# Side-chain changes in a nanobody against an archaeal ubiquitin-like domain

The target was a ubiquitin-like domain-containing protein from Archaea, and the sequence used may be just one domain of it.

Target sequence: MTEFNIVIIQTTSGKEITMAVEPEFTIQSVLEVLMENLQLKDRFILSTEDNKILEPTLTIQDAGLTEGAKLLLIPDPTGGSA

Starting nanobody (VHH): QVQLQESGGGLVQAGDSLRLSCTTSGSISSFEVMGWFRQAPGEEREFGASIDSGGSTKYADSVKGRFTISRDNAKNTVYLQMNSLKAEDTAVYYCAARRTRYIIDPDNFSYWGQGTQVTVSS

Predicted starting complex, target first:
């Protein structure tokens, strides 16, 4: 059984969201689920509680996240334009 | 834009049956979970029933055994069959949907209908 729960703190509202994740999920996949579920229009990033930004290409396992990890969902200050 | 449209509400007598329908403007198969909530006057909205894409159902204790949720993917519709209705079932009934199974909070749904009134007289 590899699925476990993490907690996402939506910094714009203070809302806490519990997600089931697997070690092989990418941070980008987690962001896509959150943005669709919360119907977010702008780009967002995930960081740890100590403000370490998680690169979208990392997996949950690469980022060292385990059961009950708390991540911050933060608006991307760059806006995401290329 | 996805829209949910409830229908089938109305005034019935205690002991009667009623079937609610919720039709989606897009393909229902794009939703992992659909459900029904209800809100009586002056009360908080409460969970009634849900069904996932695999057909697994959940029910609130207050309706278990009397209500049945089902889905018809060909018609993009979810149904709530309500049997043995009681005055306590009087409420506005809301259809709700979520696209992902990975958000696991029980009351975190993204899409909501406008509600349909069900009134059960004694």
């Amino acid at each position: 059984m590899t699925e476990f729960n993490i907690v996402i703190i939506q910094t714009t509202s203070g809302k806490e969201i519990t997600m089931a994740v697997e070690p092989e999920f990418t941070i980008q996949s987690v962001l896509e689920v959150l943005m669709e579920n919360l119907q977010l229009k702008d780009r967002f990033i995930l960081s740890t509680e100590d403000n370490k930004i998680l690169e979208p290409t990392l997996t949950i396992q690469d980022a060292g996240l385990t059961e009950g990890a708390k991540l911050l969902l933060i608006p991307d200050p760059t806006g995401g334009s290329a | 834009q996805v829209q949910l449209q409830e229908s089938g509400g109305g005034l019935v007598q205690a002991g009667d049956s009623l079937r609610l329908s919720c039709t989606t403007s897009g393909s229902i198969s794009s939703f992992e979970v659909m459900g029904w909530f209800r809100q009586a006057p002056g009360e908080e909205r409460e969970f009634g029933a849900s069904i996932d894409s695999g057909g697994s159902t959940k029910y609130a204790d207050s309706v278990k055994g009397r209500f049945t949720i089902s889905r018809d993917n060909a018609k993009n519709t979810v149904y709530l069959q309500m049997n043995s209705l009681k005055a306590e079932d009087t409420a506005v009934y809301y259809c709700a949907a979520r696209r992902t199974r990975y958000i696991i909070d029980p009351d975190n749904f993204s899409y909501w209908g406008q509600g349909t009134q069900v009134t059960v007289s004694s």

The site comprised a strand (target K15 to A20), part of a helix (V33 to L38), and nearby residues including E3, E22, F25 and Q39. All structures and outcomes here were computed, and none was measured. Numbering runs sequentially along each chain and follows no antibody scheme.

The starting nanobody bound through CDR3 in the model. Its Y102 and I104 formed backbone hydrogen bonds with target A20 and T18, its R101 paired with target E3 and E22, and its I103 lay between strand and helix. Each design was compared with the parent, meaning the best design up to that point. Substitutions always refer to the nanobody.

## 1. S110N + Y111N

This CDR3 pair was predicted to diminish binding. In the parent, S110 hydrogen-bonded to target N37, including its backbone, and Y111 to target E36. The variant could not be placed reliably on the target. Asparagine also forms hydrogen bonds, but its reach differs from that of either original residue, which may have upset these contacts. The starting design remained the parent.

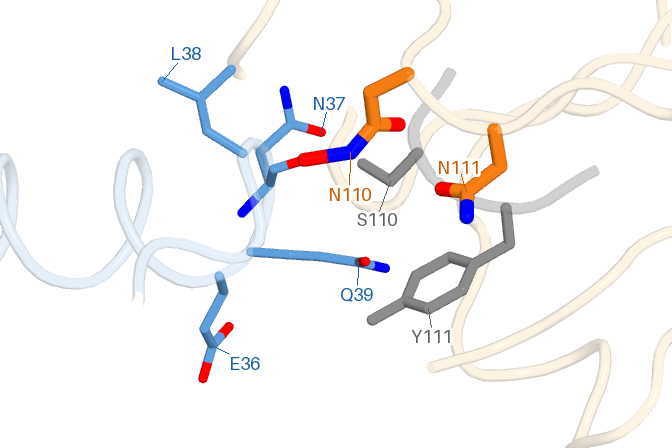
S110N + Y111N near target E36, N37 and Q39, with old side chains in gray, new ones in orange and target residues in blue. Dashes in these pictures mark polar contacts in a single prediction; the text goes by what most predictions agree on, which may be fewer bonds.

## 2. F109M

Predicted affinity decreased with F109M, and it was dropped. F109, in CDR3, had no persistent contact with the target, yet the methionine variant lacked a dependable binding mode. The contacts did not explain this result.

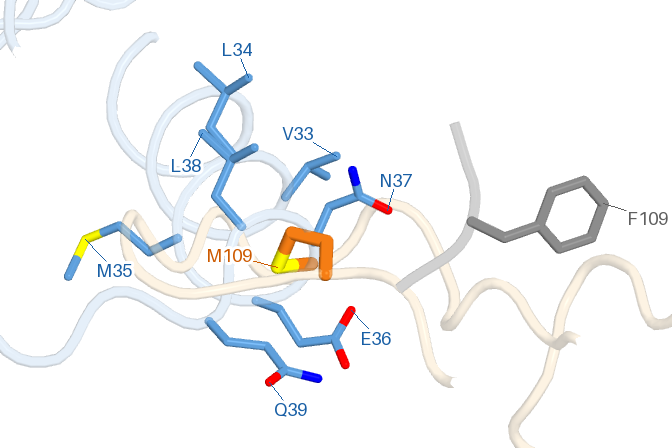
F109M laid onto the parent's pose, near target V33 to Q39.

## 3. V33L + S110P

Together these substitutions were predicted to stabilize the complex. Nanobody position 33, in CDR1, made no lasting target contact as either residue. P110 gave up serine's hydrogen bonds and rested against target N37 and Q39. Nanobody I104 also gained contact with target M19 and A20, while D105 lost a hydrogen bond to target T18.

Proline restricts the backbone and may have steadied CDR3, though neither substitution was tested alone. Both passed into the new parent.

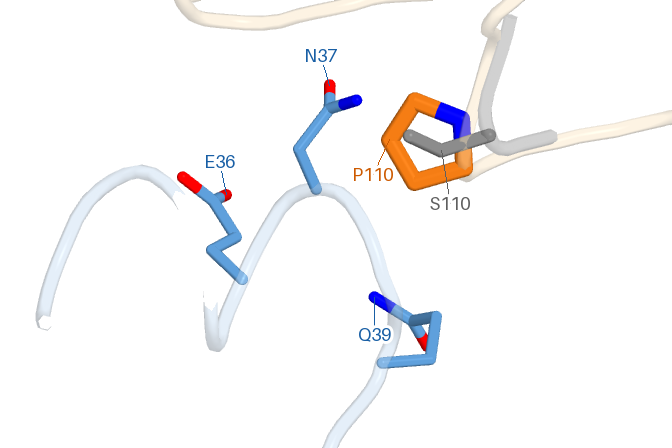
S110P beside target E36, N37 and Q39.

## 4. I104K

I104K was predicted to boost binding and was carried forward. Lysine kept the backbone hydrogen bond and packing with target T18, gave up contact with M19 and A20, and formed a salt bridge with E3. Elsewhere, nanobody Y102 gained a hydrogen bond to target E22 and N108 one to the backbone of target N37, while D105 lost its bond to the T18 backbone.

A long, positive side chain plausibly suited this acidic edge of the site, and the main-chain pairing survived the exchange.

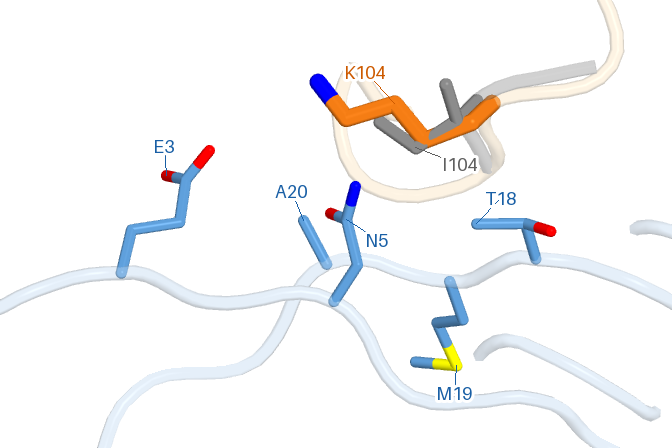
I104K among target E3, N5, T18, M19 and A20.

## 5. R99Y

Predicted affinity decreased sharply with R99Y, so the parent was kept. R99, in CDR3, had formed a salt bridge with target E36, and no reliable pose emerged with tyrosine. Losing the charge pair may have mattered in this parent, although one result could not show that it was indispensable.

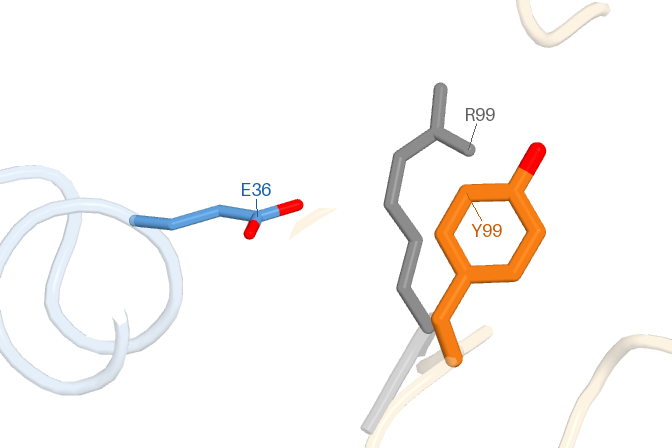
R99Y next to target E36.

## 6. R98G

R98G was predicted to destabilize the complex severely and was discarded. R98 had lain against target N37, whereas the glycine variant found no convincing position on the target. Glycine removes the side chain and frees the backbone, so lost packing and a looser CDR3 were both possible causes.

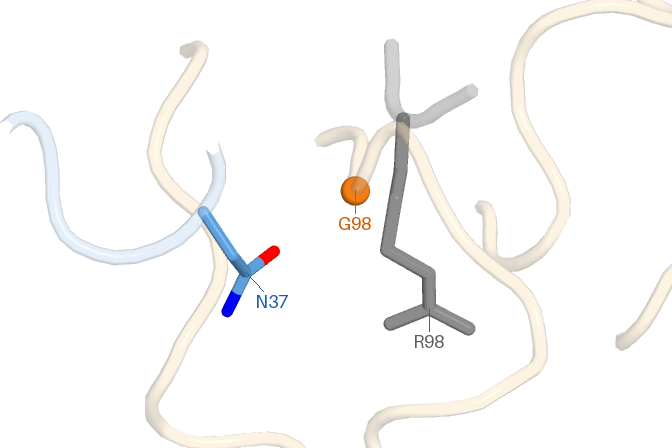
R98G next to target N37.

## 7. R98N + R99S

A large decrease in predicted affinity followed this pair, and the parent stood. The arginines had supplied packing against target N37 and the salt bridge to target E36; without them, the pose was uncertain. Short, neutral side chains probably could not reach the helix in the same way, but their separate effects were unknown.

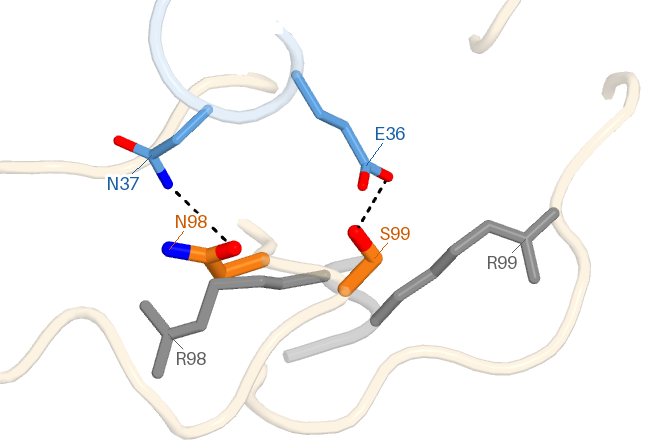
R98N + R99S facing target E36 and N37.

## 8. Y102W + I103M

These substitutions were predicted to diminish binding, and neither was retained. W102 kept the backbone bond to target A20 and contact with A20 and F25. It spread onto target E3, E22 and V33 but lost tyrosine's hydrogen bond to E22. M103 still met target I17, V33 and N37 but no longer M19, which nanobody K104 now touched.

Broader contact thus brought no predicted benefit. The bulky indole or the flexible methionine may have fitted less well.

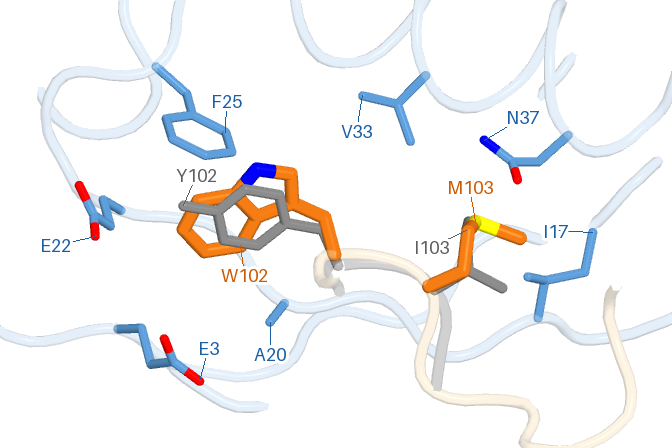
Y102W + I103M with target E3, I17, A20, E22, F25, V33 and N37.

## 9. R99W

Tryptophan at position 99 was predicted to destabilize the complex greatly and was set aside. The parent's salt bridge to target E36 was no longer possible, and the binding mode was unresolved. As with tyrosine, a neutral aromatic ring appeared to be a poor replacement for arginine in this parent.

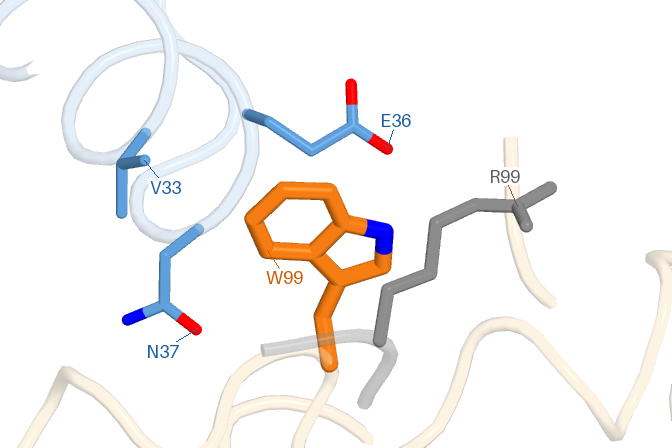
R99W near target V33, E36 and N37.

## 10. Y102F + I103E

Predicted affinity decreased steeply, leaving the parent unchanged. Y102 had contacted target A20, F25 and E22, and I103 had nestled among target I17, M19, V33 and N37. The variant gave no trustworthy pose. Burying glutamate in this largely nonpolar patch would be costly and was the likelier cause, although the tyrosine hydroxyl was removed at the same time.

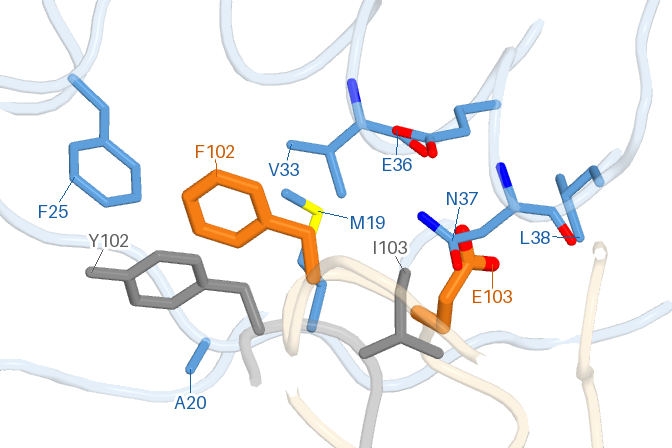
Y102F + I103E laid onto the parent's pose, near target M19, A20, F25, V33 and N37.

## 11. R101K + Y111S

This pair was predicted to diminish binding greatly and was not adopted. R101 had bridged target E3 and E22, while Y111 both leaned on target E36 and hydrogen-bonded to it. The variant could not be positioned with confidence. Lysine keeps the charge but lacks arginine's broad guanidinium group, and serine keeps a hydroxyl but lacks tyrosine's reach. Either loss could have been responsible.

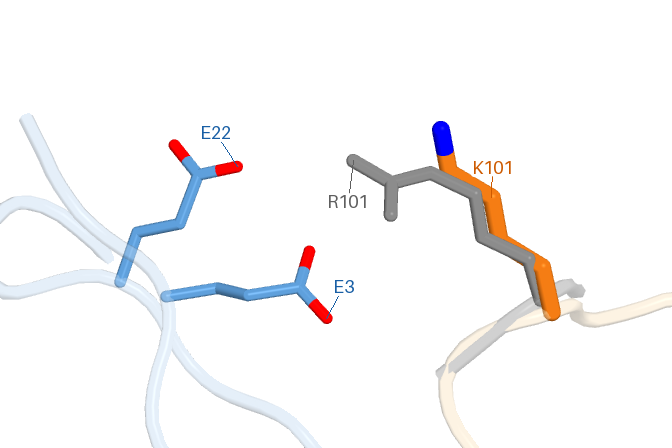
R101K facing target E3 and E22.

## 12. S53R + N108V

Predicted affinity increased, and this design became the parent. Position 53, in CDR2, had no sustained target contact before or after. V108 gave up asparagine's hydrogen bond to the backbone of target N37 and only grazed K15, N37 and L38. Nanobody D105 settled against target I17 and regained its bond to the T18 backbone, while Y102 lost its bond to target E22.

A small rearrangement of CDR3, or extra positive charge toward an acidic target, might have helped. The contacts did not single out either substitution.

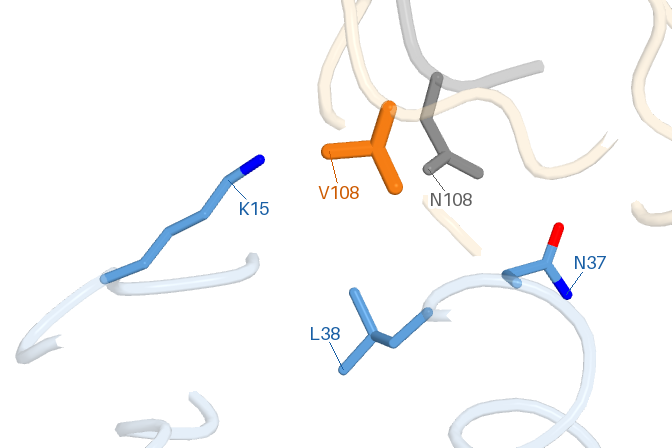
N108V near target K15, N37 and L38.

## 13. Y102I

Y102I was predicted to destabilize the complex drastically and was rejected. Tyrosine had lain against target A20 and F25 while its backbone bonded to A20. With isoleucine, no credible pose was found. Both aromatic replacements had also lowered predicted affinity, but only in pairs, and the tryptophan design had retained a pose. A flat ring probably suited this surface better than a branched aliphatic group.

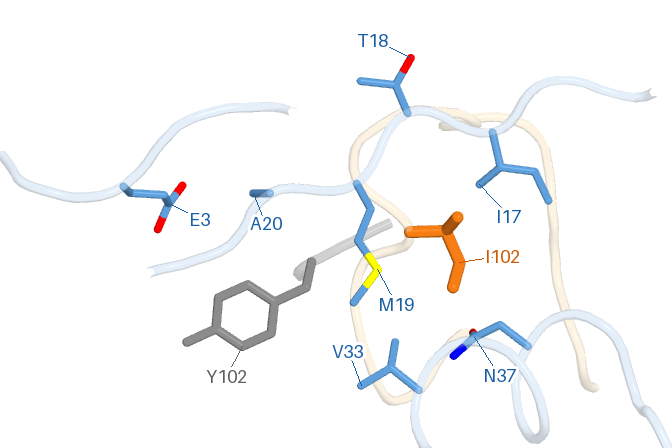
Y102I laid onto the parent's pose, near target E3, I17 to A20, V33 and N37.

## 14. Y102F + F109Y

Predicted affinity decreased for this pair, and the parent was retained. F102 preserved the backbone bond to target A20 and the packing with A20 and F25. Position 109 went from brushing target N37 to having no regular contact. These small differences did not clearly explain the decrease, which could have come from removing one hydroxyl or adding the other.

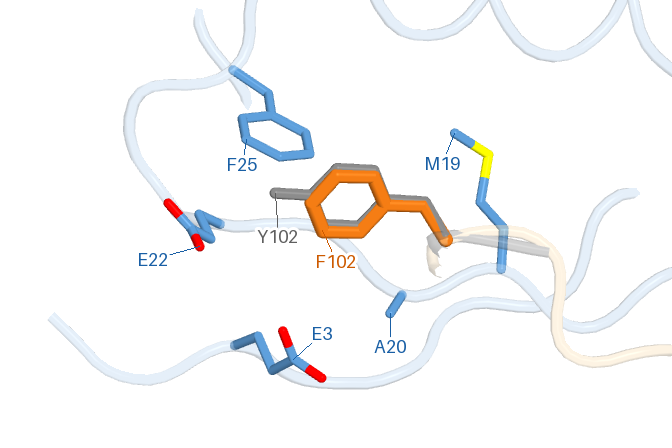
Y102F with target E3, M19, A20, E22 and F25.

## 15. K58E + R99Y

Predicted affinity was essentially unchanged, so the parent stayed. Position 58, in CDR2, made no consistent target contact as either residue. Y99 only skimmed target E36, where arginine had formed a salt bridge.

R99Y alone had caused a large predicted loss in design 5. The parent had since acquired S53R + N108V, and K58E was also present, so either difference might have cushioned the change. The importance of the salt bridge evidently depended on context.

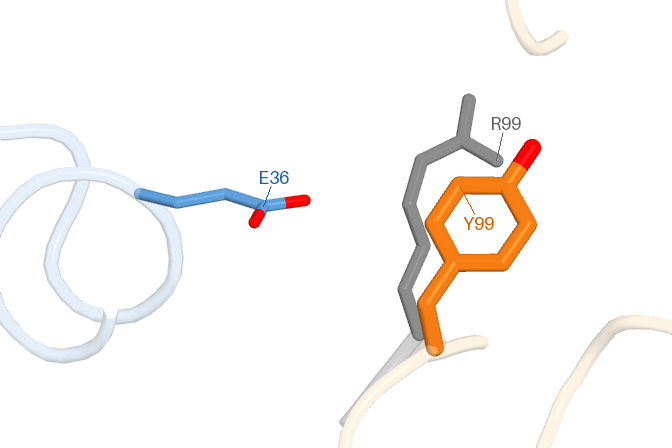
R99Y beside target E36.

## 16. K58E + F109M

These substitutions were predicted neither to boost nor to diminish binding appreciably, and were not carried forward. E58 again lacked lasting target contact, and M109, like phenylalanine, made only glancing contact with target N37. F109M had lowered predicted affinity in the starting design, so its effect also appeared to depend on the surrounding sequence.

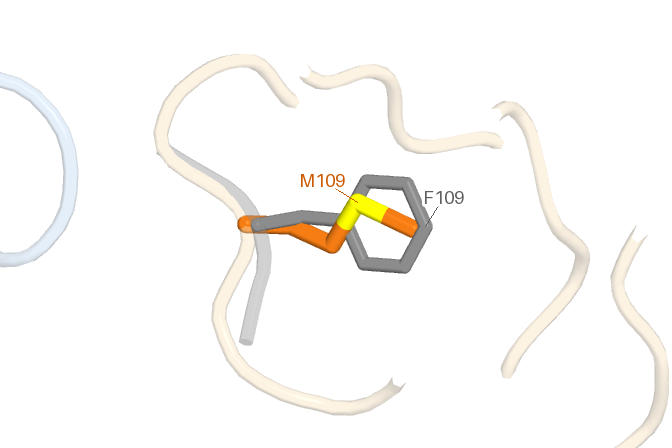
F109M, with no target residue close enough to be drawn.

## 17. P110Y

P110Y was predicted to diminish binding severely, and proline was kept. P110 had sat against target N37 and Q39, whereas the tyrosine variant had no well-defined pose. Serine and proline had both been accommodated here, which suggested that a large ring crowded the end of the helix. Losing proline's backbone restraint may have added to the cost.

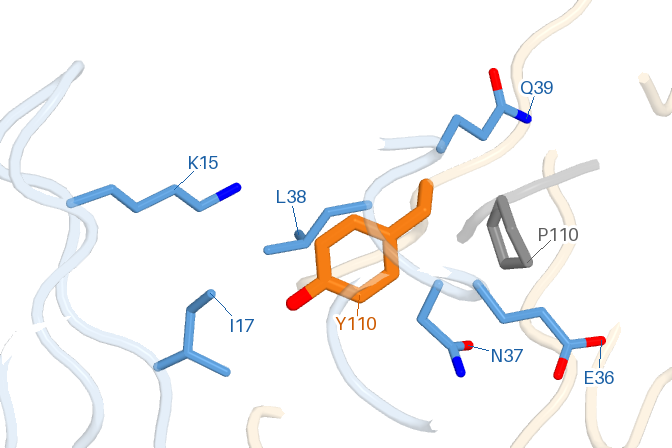
P110Y near target K15, I17 and E36 to Q39.

## 18. I103T + Y111H

Predicted affinity decreased strongly, and the parent was left in place. I103 had contacted target I17, M19, V33 and N37, and Y111 had provided packing and a hydrogen bond at target E36. The variant's placement was unreliable. Threonine is smaller and more polar than isoleucine, and histidine is shorter than tyrosine, so both contacts may have weakened.

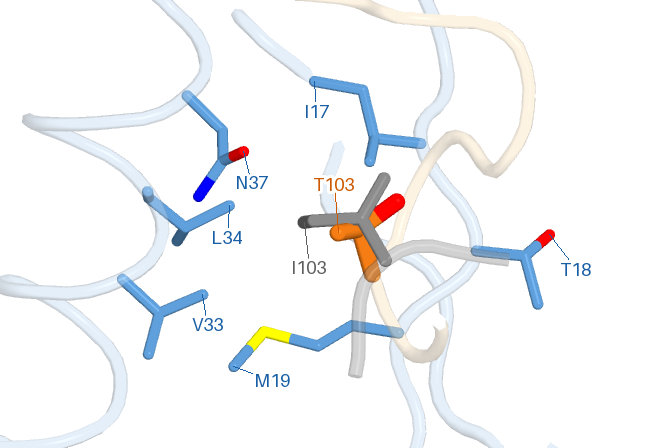
I103T laid onto the parent's pose, near target I17, T18, M19, V33, L34 and N37.

## The best design and what the target favored

Design 12 was the best overall, carrying V33L + S53R + I104K + N108V + S110P. Its predicted affinity was far higher than that of the starting nanobody, and its interface was modelled with moderate confidence.

Final nanobody: QVQLQESGGGLVQAGDSLRLSCTTSGSISSFELMGWFRQAPGEEREFGASIDRGGSTKYADSVKGRFTISRDNAKNTVYLQMNSLKAEDTAVYYCAARRTRYIKDPDVFPYWGQGTQVTVSS

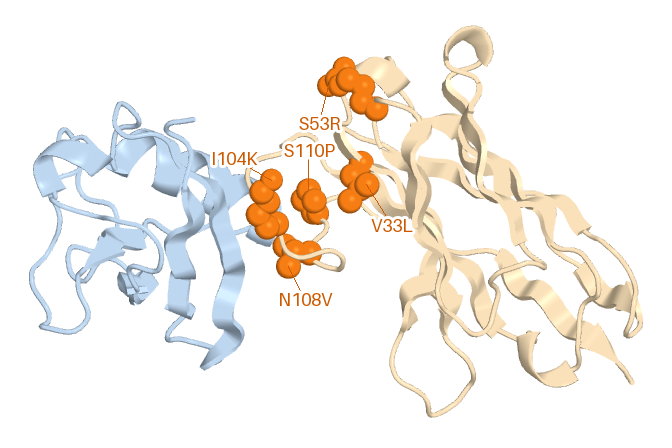
The final complex, with the target in pale blue, the nanobody in pale orange and side chains that differ from the start as orange spheres.

The predictions favored a CDR3 that paired with the target strand through the backbones of positions 102 and 104. They favored tyrosine at 102 against target A20 and F25, and isoleucine at 103 in the patch formed by target I17, M19, V33 and N37. Nanobody D105 added contacts with target I17 and T18.

At the acidic edge, the best design kept R101 between target E3 and E22. Lysine was preferred to isoleucine at 104, although its salt bridge to E3 did not persist in the final model. Along the helix, the predictions favored R98 and a compact P110 against target N37, with R99 and Y111 at target E36. R99 proved replaceable in one context.

The predictions argued against glycine at 98, an aliphatic residue at 102 and a bulky ring at 110. Polar or charged residues at 103 and shorter side chains at 101 or 111 also looked best avoided, although those were tested only in pairs.